A minibinder against a bacterial CPCC domain protein

A phenylalanine sits in a loop just beyond the cluster of cysteines in the target, a bacterial cysteine-rich CPCC domain-containing protein. The starting design, a helical minibinder of 73 residues, laid two helices around this ring. All structures and mutational effects described here came from computation, and none was measured in an experiment.

Target sequence: MQQAICPCCRFPTLEKRGNDDICKVCKWQDDGQDDPHADEVWGGPNFDYSLTEARKNFKTYRIMFRESDREN

Starting binder: QEISPLDIFRTLVEILKKNPGQIETIVETLKELFDDIDEVVEELKELYEKVKENDGDEEILRIIEEFMDLLEQ

Backbone model:
């Protein structure tokens, strides 16, 4: 079984791209968004997040979510 | 959701058990993600001891050792 790279955290956490799998590391749910469209908000399983914002949050918080959206 | 460094490493080791050939990709990503590789290695040592204490799988222990070796290069 070949693992695919999560576009948010860059770890090989997905069964395949674009299959709505939730990354176990950063919690991005992969709807197929990637670099040509990273700044766009697609409004699906990742709600009002763009991939660019999720990547920035992962670098800061080790998860895709804004601080305001985390229950901590 | 709160994610600790140990949770990330535990997840990565589980991935490597299924797909050992991805270790170089994961090491490169860790080096990009974390500024202090010595701290990463210390956390991996902690994971190693926890796995060893619980009669951990010899394969898992070897994966953690290889992880630390590659990070120190």
């Amino acid at each position: 079984m070949q693992q695919a790279i999560c576009p948010c955290c860059r770890f090989p956490t997905l069964e395949k791209r674009g299959n709505d799998d939730i990354c176990k590391v950063c919690k991005w749910q992969d709807d197929g968004q990637d670099d040509p469209h990273a700044d766009e908000v697609w409004g699906g399983p990742n709600f009002d997040y763009s991939l660019t914002e999720a990547r920035k949050n992962f670098k800061t918080y080790r998860i895709m979510f804004r601080e305001s959206d985390r229950e901590n | 959701q709160e994610i600790s460094p140990l949770d990330i490493f535990r997840t990565l080791v589980e991935i490597l058990k299924k797909n050992p050939g991805q270790i170089e990709t994961i090491v490169e990503t860790l080096k990009e993600l974390f500024d202090d590789i010595d701290e990463v290695v210390e956390e991996l040592k902690e994971l190693y001891e926890k796995v060893k204490e619980n009669d951990g799988d010899e394969e898992i222990l070897r994966i953690i050792e290889e992880f630390m070796d590659l990070l120190e290069q």

Each round mutated the best binder so far, called the parent. Round 1 was Q1A/L12F. Binder Gln1 only grazed the target's tail, while Leu12, in the first helix, rested on that phenylalanine, target Phe11. The pair was computed to be about neutral and was not kept. Ala1 stayed peripheral and Phe12 met the same ring, so the extra bulk apparently offered little.

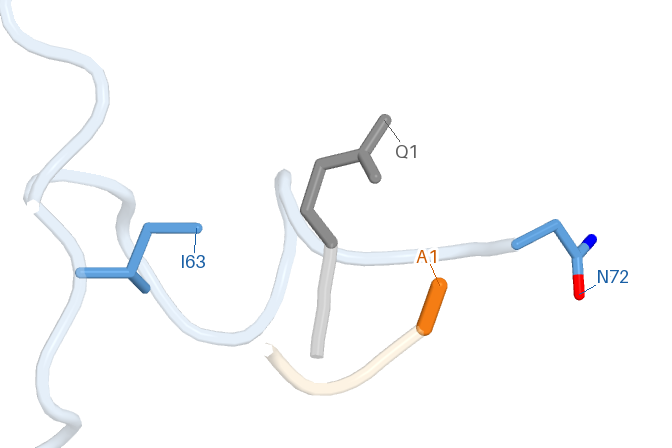
Q1A near target Ile63 and Asn72, with the old side chain in gray, the new one in orange and target residues in blue. Throughout, dashed lines are the polar contacts of just the one model drawn; the description keeps to bonds found in a majority of the models.

Round 2, T25Q/L33Q, changed the second helix, where Thr25 hardly reached target Ile5 and Leu33 lay against target Phe11 and Phe58. This was computed to be favorable and became the parent. The longer Gln25 packed against Ile5. Gln33 stayed on Phe58 and hydrogen-bonded to the target's Cys9 backbone, while the binder backbone at 32 and 33 bonded to target Lys59 and Arg62. An amide may suit this mix of rings and exposed backbone, though either mutation could have supplied the gain.

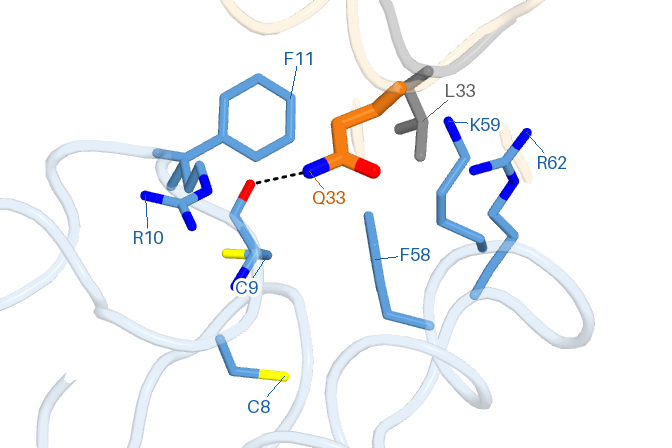
L33Q beside target Cys9, Phe11, Phe58 and Arg62.

In round 3, I15V shortened a first-helix residue that leaned on target Pro12 and Thr13. The computed effect was negligible, and Ile15 stayed. Valine only skimmed those residues, which suggests that their packing contributed little.

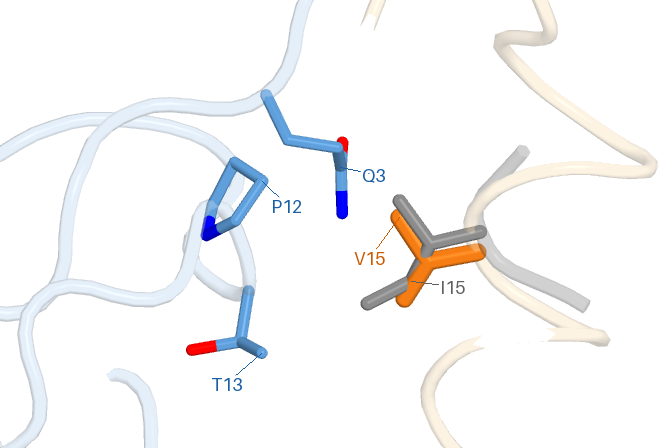
I15V with target Gln3, Pro12 and Thr13.

Round 4 combined T29I/Q33N. Binder Thr29 lay on target Arg10 and Phe11 and hydrogen-bonded to the Arg10 backbone, next to Gln33's bond to Cys9. The result was computed to be strongly unfavorable, and the pair was dropped. Ile29 kept the packing but had no hydroxyl for the bond, whereas Asn33 kept glutamine's contacts in this model. Binder Gln22 also lost a bond to the target's Gln3 backbone, and Gln25 left Ile5. The missing hydroxyl was a plausible cause, but was not tested alone.

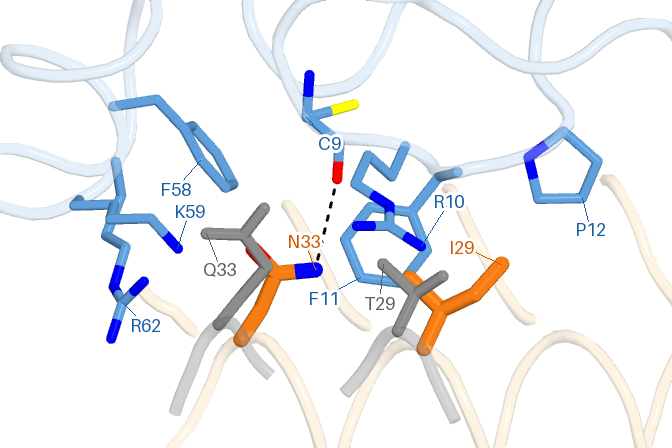
T29I/Q33N with target Cys9, Arg10, Phe11 and Phe58.

I3V/Q33K, in round 5, altered Gln33 along with Ile3, which touched target Ile63 from the binder's N-terminal loop. Computed to be unfavorable, it was discarded. Val3 still reached Ile63, but Lys33 gave up Cys9 and Phe58 to lie against target Arg10, and the backbone bond from binder Glu32 to Lys59 disappeared. A positive charge probably fitted poorly among these basic residues.

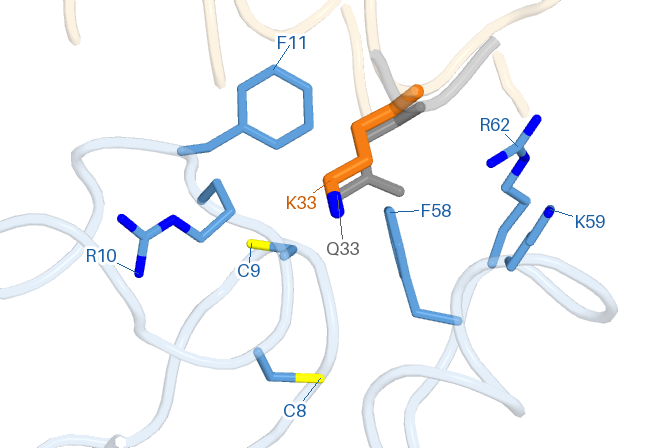
Q33K among target Cys9, Arg10, Phe58 and Lys59.

Round 6 made I26T, at a second-helix position contacting target Phe11 and Pro12. The mutation was computed to be favorable and was carried forward. Thr26 touched only Phe11, but binder Leu12 now reached target Val25 and Gln33 reached Phe11. The smaller side chain may have let the helices settle more closely around the ring.

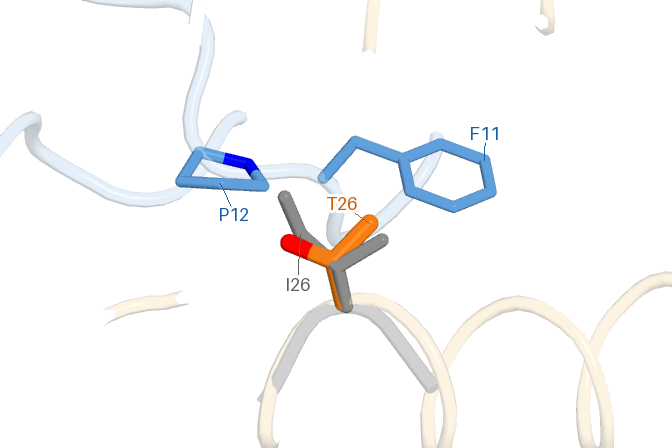
I26T against target Phe11 and Pro12.

Round 7 tried N19H in the loop between those helices, where Asn19 brushed the target's first three residues. This was computed to be favorable, and His19 joined the parent. The imidazole hydrogen-bonded to the backbone of target Met1 and lay against Gln3, probably turning a glancing contact into a defined one.

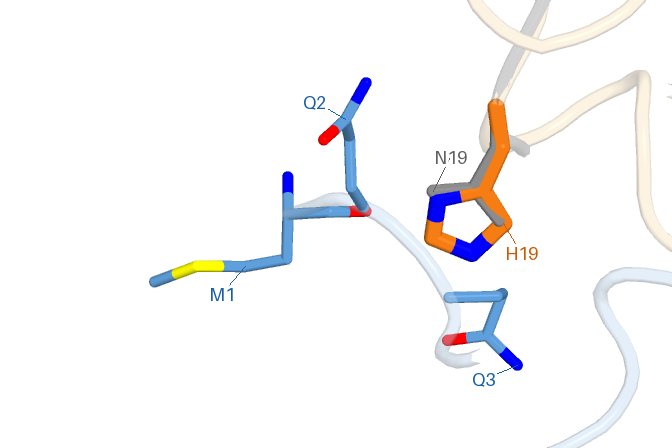
N19H beside target Met1, Gln2 and Gln3.

In round 8, K18G/T26I replaced Lys18, which had no lasting target contact, and Thr26, which sat on Phe11. The combination was computed to be unfavorable and was set aside. Ile26 regained Pro12, but the Leu12 contact with Val25 and the Gln33 contact with Phe11 vanished. That mirrored round 6, although Gly18 may also have loosened the end of the first helix.

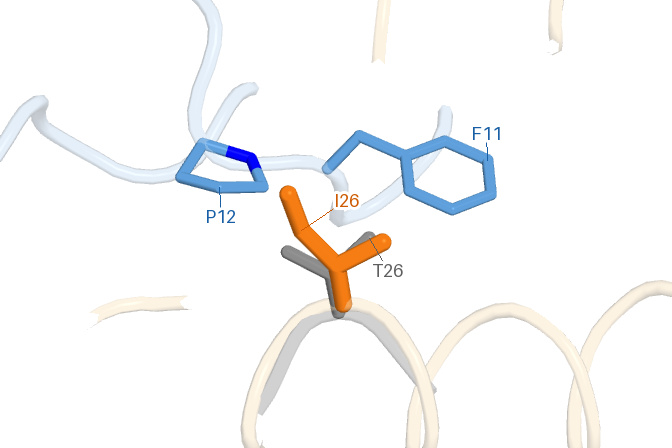
T26I next to target Phe11 and Pro12.

Round 9 was I3T/I8F. Binder Ile3 covered target Arg62 and Ile63, and Ile8, in the first helix, nestled against Val25, Phe58 and Arg62. The pair proved strongly unfavorable in the computation and was not retained. Thr3 came away from the target. Phe8 added a contact with Phe11, and binder Glu43 formed a salt bridge with Arg62, but the backbone bonds at 32 and 33 were lost. Either the missing hydrophobic anchor or crowding by the new ring could have been responsible.

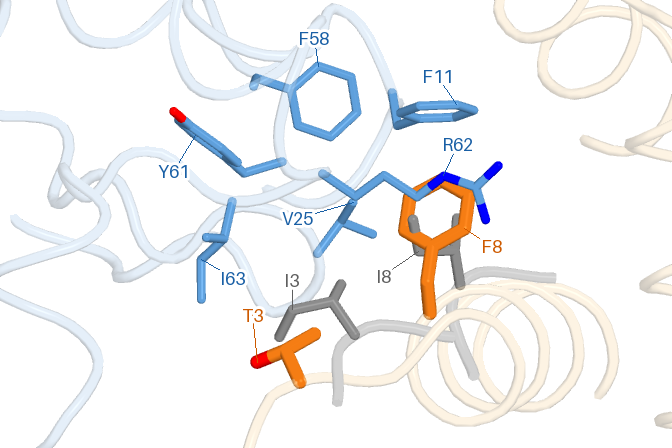
I3T/I8F with target Phe11, Val25, Phe58, Arg62 and Ile63.

Round 10 introduced Q22D/Q33R. Gln22, in the second helix, lay along target Gln2 and Gln3 and bonded to the Gln3 backbone, while Gln33 held Cys9 and both phenylalanines. Here too the computed effect was strongly unfavorable, and the parent stood. Both replacements still hydrogen-bonded to those backbone sites, but Arg33 brought its charge close to target Arg10, and the bonds to Lys59 and Arg62 broke. Repulsion was a likely contributor, with Asp22's share unknown.

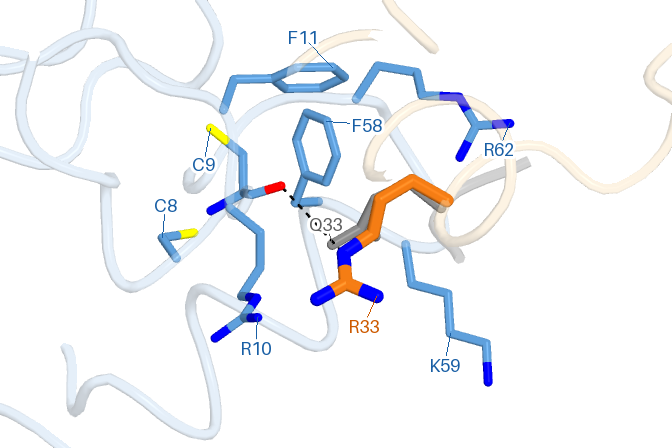
Q33R near target Cys9, Arg10, Phe58 and Arg62.

Q25N/Q33F followed in round 11, replacing the glutamine on target Ile5 and the one bonded to Cys9. It was computed to be highly unfavorable and was rejected. The shorter Asn25 scarcely reached Ile5. Phe33 packed against Cys9, Phe11, Phe58 and Lys59, but the hydrogen bonds at 32 and 33 were gone. Aromatic packing apparently could not make up for the combined losses.

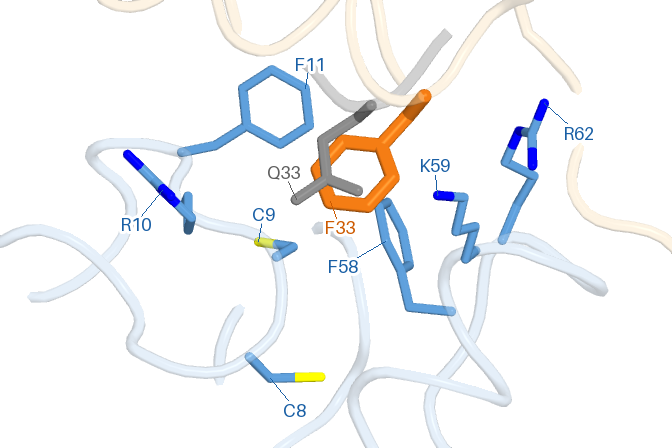
Q33F among target Cys9, Phe11, Phe58 and Lys59.

Round 12 tested T11F, where the binder's first helix touched target Lys24. The mutation was computed to be unfavorable, so threonine remained. The new ring spread over target Thr13, Lys24 and Val25, while binder Ile8 lost Arg62. Its bulk may have nudged the helix out of position.

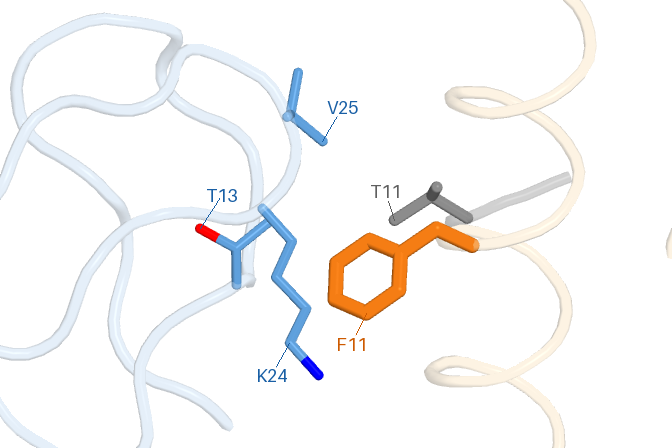
T11F with target Thr13, Lys24 and Val25.

In round 13, E53R reversed a charge in the third helix, at a position with no persistent target contact. The computation showed essentially no change, and it was not adopted. Arg53 was likewise out of reach, presumably too remote to matter.

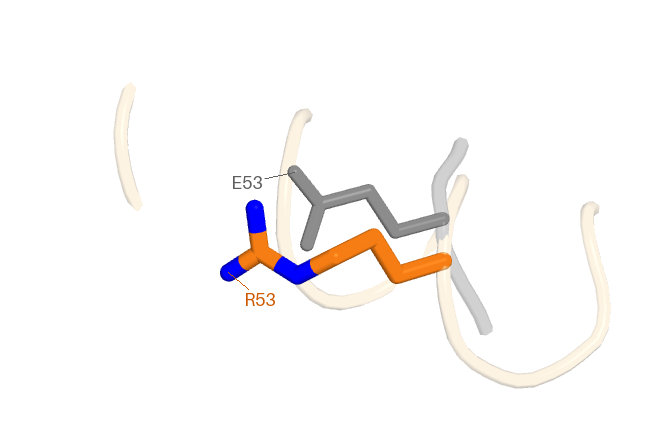
E53R, with no target residue close enough to be drawn.

Round 14 made Q33N alone, shortening the side chain that touched target Phe11 and Phe58 and bonded to Cys9. It was computed to be unfavorable, and glutamine was kept. Asn33 held Phe58 and the backbone bond to Arg62 but lost Cys9 and Phe11. Since asparagine had reached Cys9 in round 4, the shorter amide seemed able to make that bond, but not dependably.

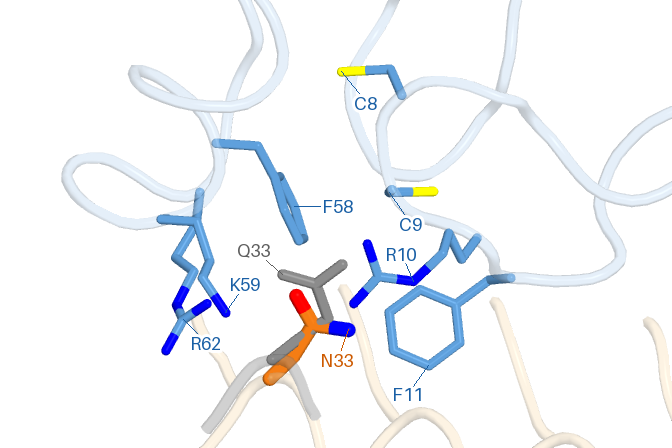
Q33N beside target Cys9, Phe11, Phe58 and Arg62.

Round 15, H19N/Q33N, paired that mutation with replacement of the histidine bonded to target Met1. The computed outcome was strongly unfavorable, and the parent was unchanged. Asn19 bonded to the target's Gln2 backbone instead, and Asn33 turned to Lys59, leaving Cys9 and both rings. The larger penalty than with Q33N alone supported the value of His19.

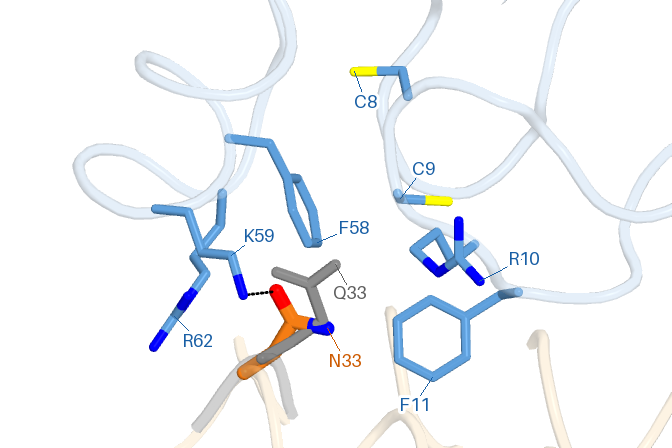
Q33N with target Cys9, Phe58, Lys59 and Arg62.

Round 16 brought Q1S/L30F. Gln1 barely met target Glu71, and Leu30, in the second helix, packed against Phe11. The pair was computed to be favorable and became the parent. Ser1 made no stable contact, while Phe30 lay against Phe11, which binder Ile8 now reached too. Target Arg62 left Ile8 and the Gln33 backbone to bond with the Ile3 backbone and rest on binder Pro5, and Gln33 lost Phe11. Ring-to-ring packing was the likelier source of the gain, though the mutations were not separated.

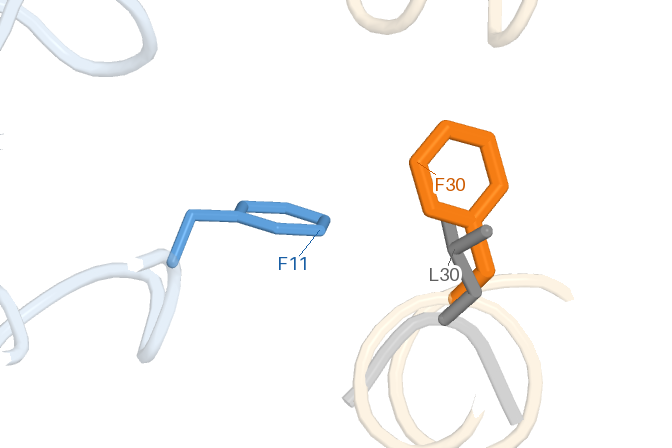
L30F against target Phe11.

Round 17 applied T11F to this new parent, in which Thr11 still touched target Lys24. It was again computed to be unfavorable and was left out. The ring contacted only Lys24, and despite new contacts elsewhere, binder Ile3 lost Ile63 and its bond to Arg62, which Pro5 also left. In both parents, bulk here seemed to disturb the hold on Arg62.

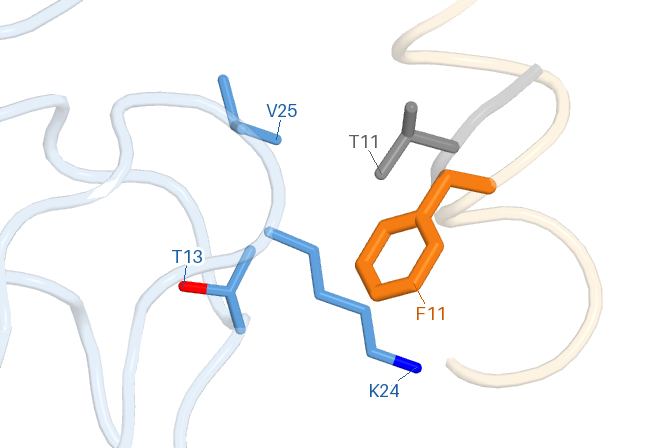
T11F near target Thr13, Lys24 and Val25.

The best design was therefore that of round 16, carrying Q1S/N19H/T25Q/I26T/L30F/L33Q. It was computed to be far more favorable than the start, with a confidently predicted interface.

Final binder: SEISPLDIFRTLVEILKKHPGQIEQTVETFKEQFDDIDEVVEELKELYEKVKENDGDEEILRIIEEFMDLLEQ

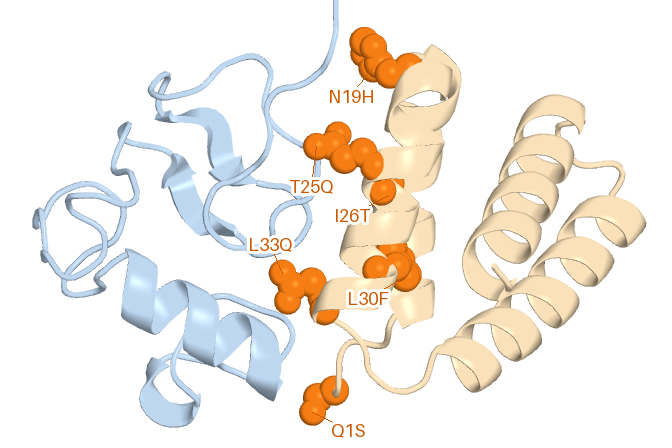
The final complex, with the target in pale blue, the binder in pale orange and side chains that differ from the start as orange spheres.

Overall, the predictions favored enclosing target Phe11 with hydrophobic binder residues, namely Ile8, Leu12, Phe30 and Phe34, with a small threonine at 26. Around this core they favored polar side chains able to reach exposed target backbone: His19 to Met1, Gln22 to Gln3, Thr29 to Arg10 and Gln33 to Cys9. Gln25 on Ile5 and an aliphatic residue at 3 on Ile63 completed the rim. Support was most direct for His19, Thr26 and Gln33, each of which was tested alone. The predictions argued against a bulky ring at 11 or a shorter amide at 33 and, less certainly because those mutations came in pairs, against a positive or aromatic residue at 33, a ring at 8, a polar residue at 3 or loss of the hydroxyl at 29.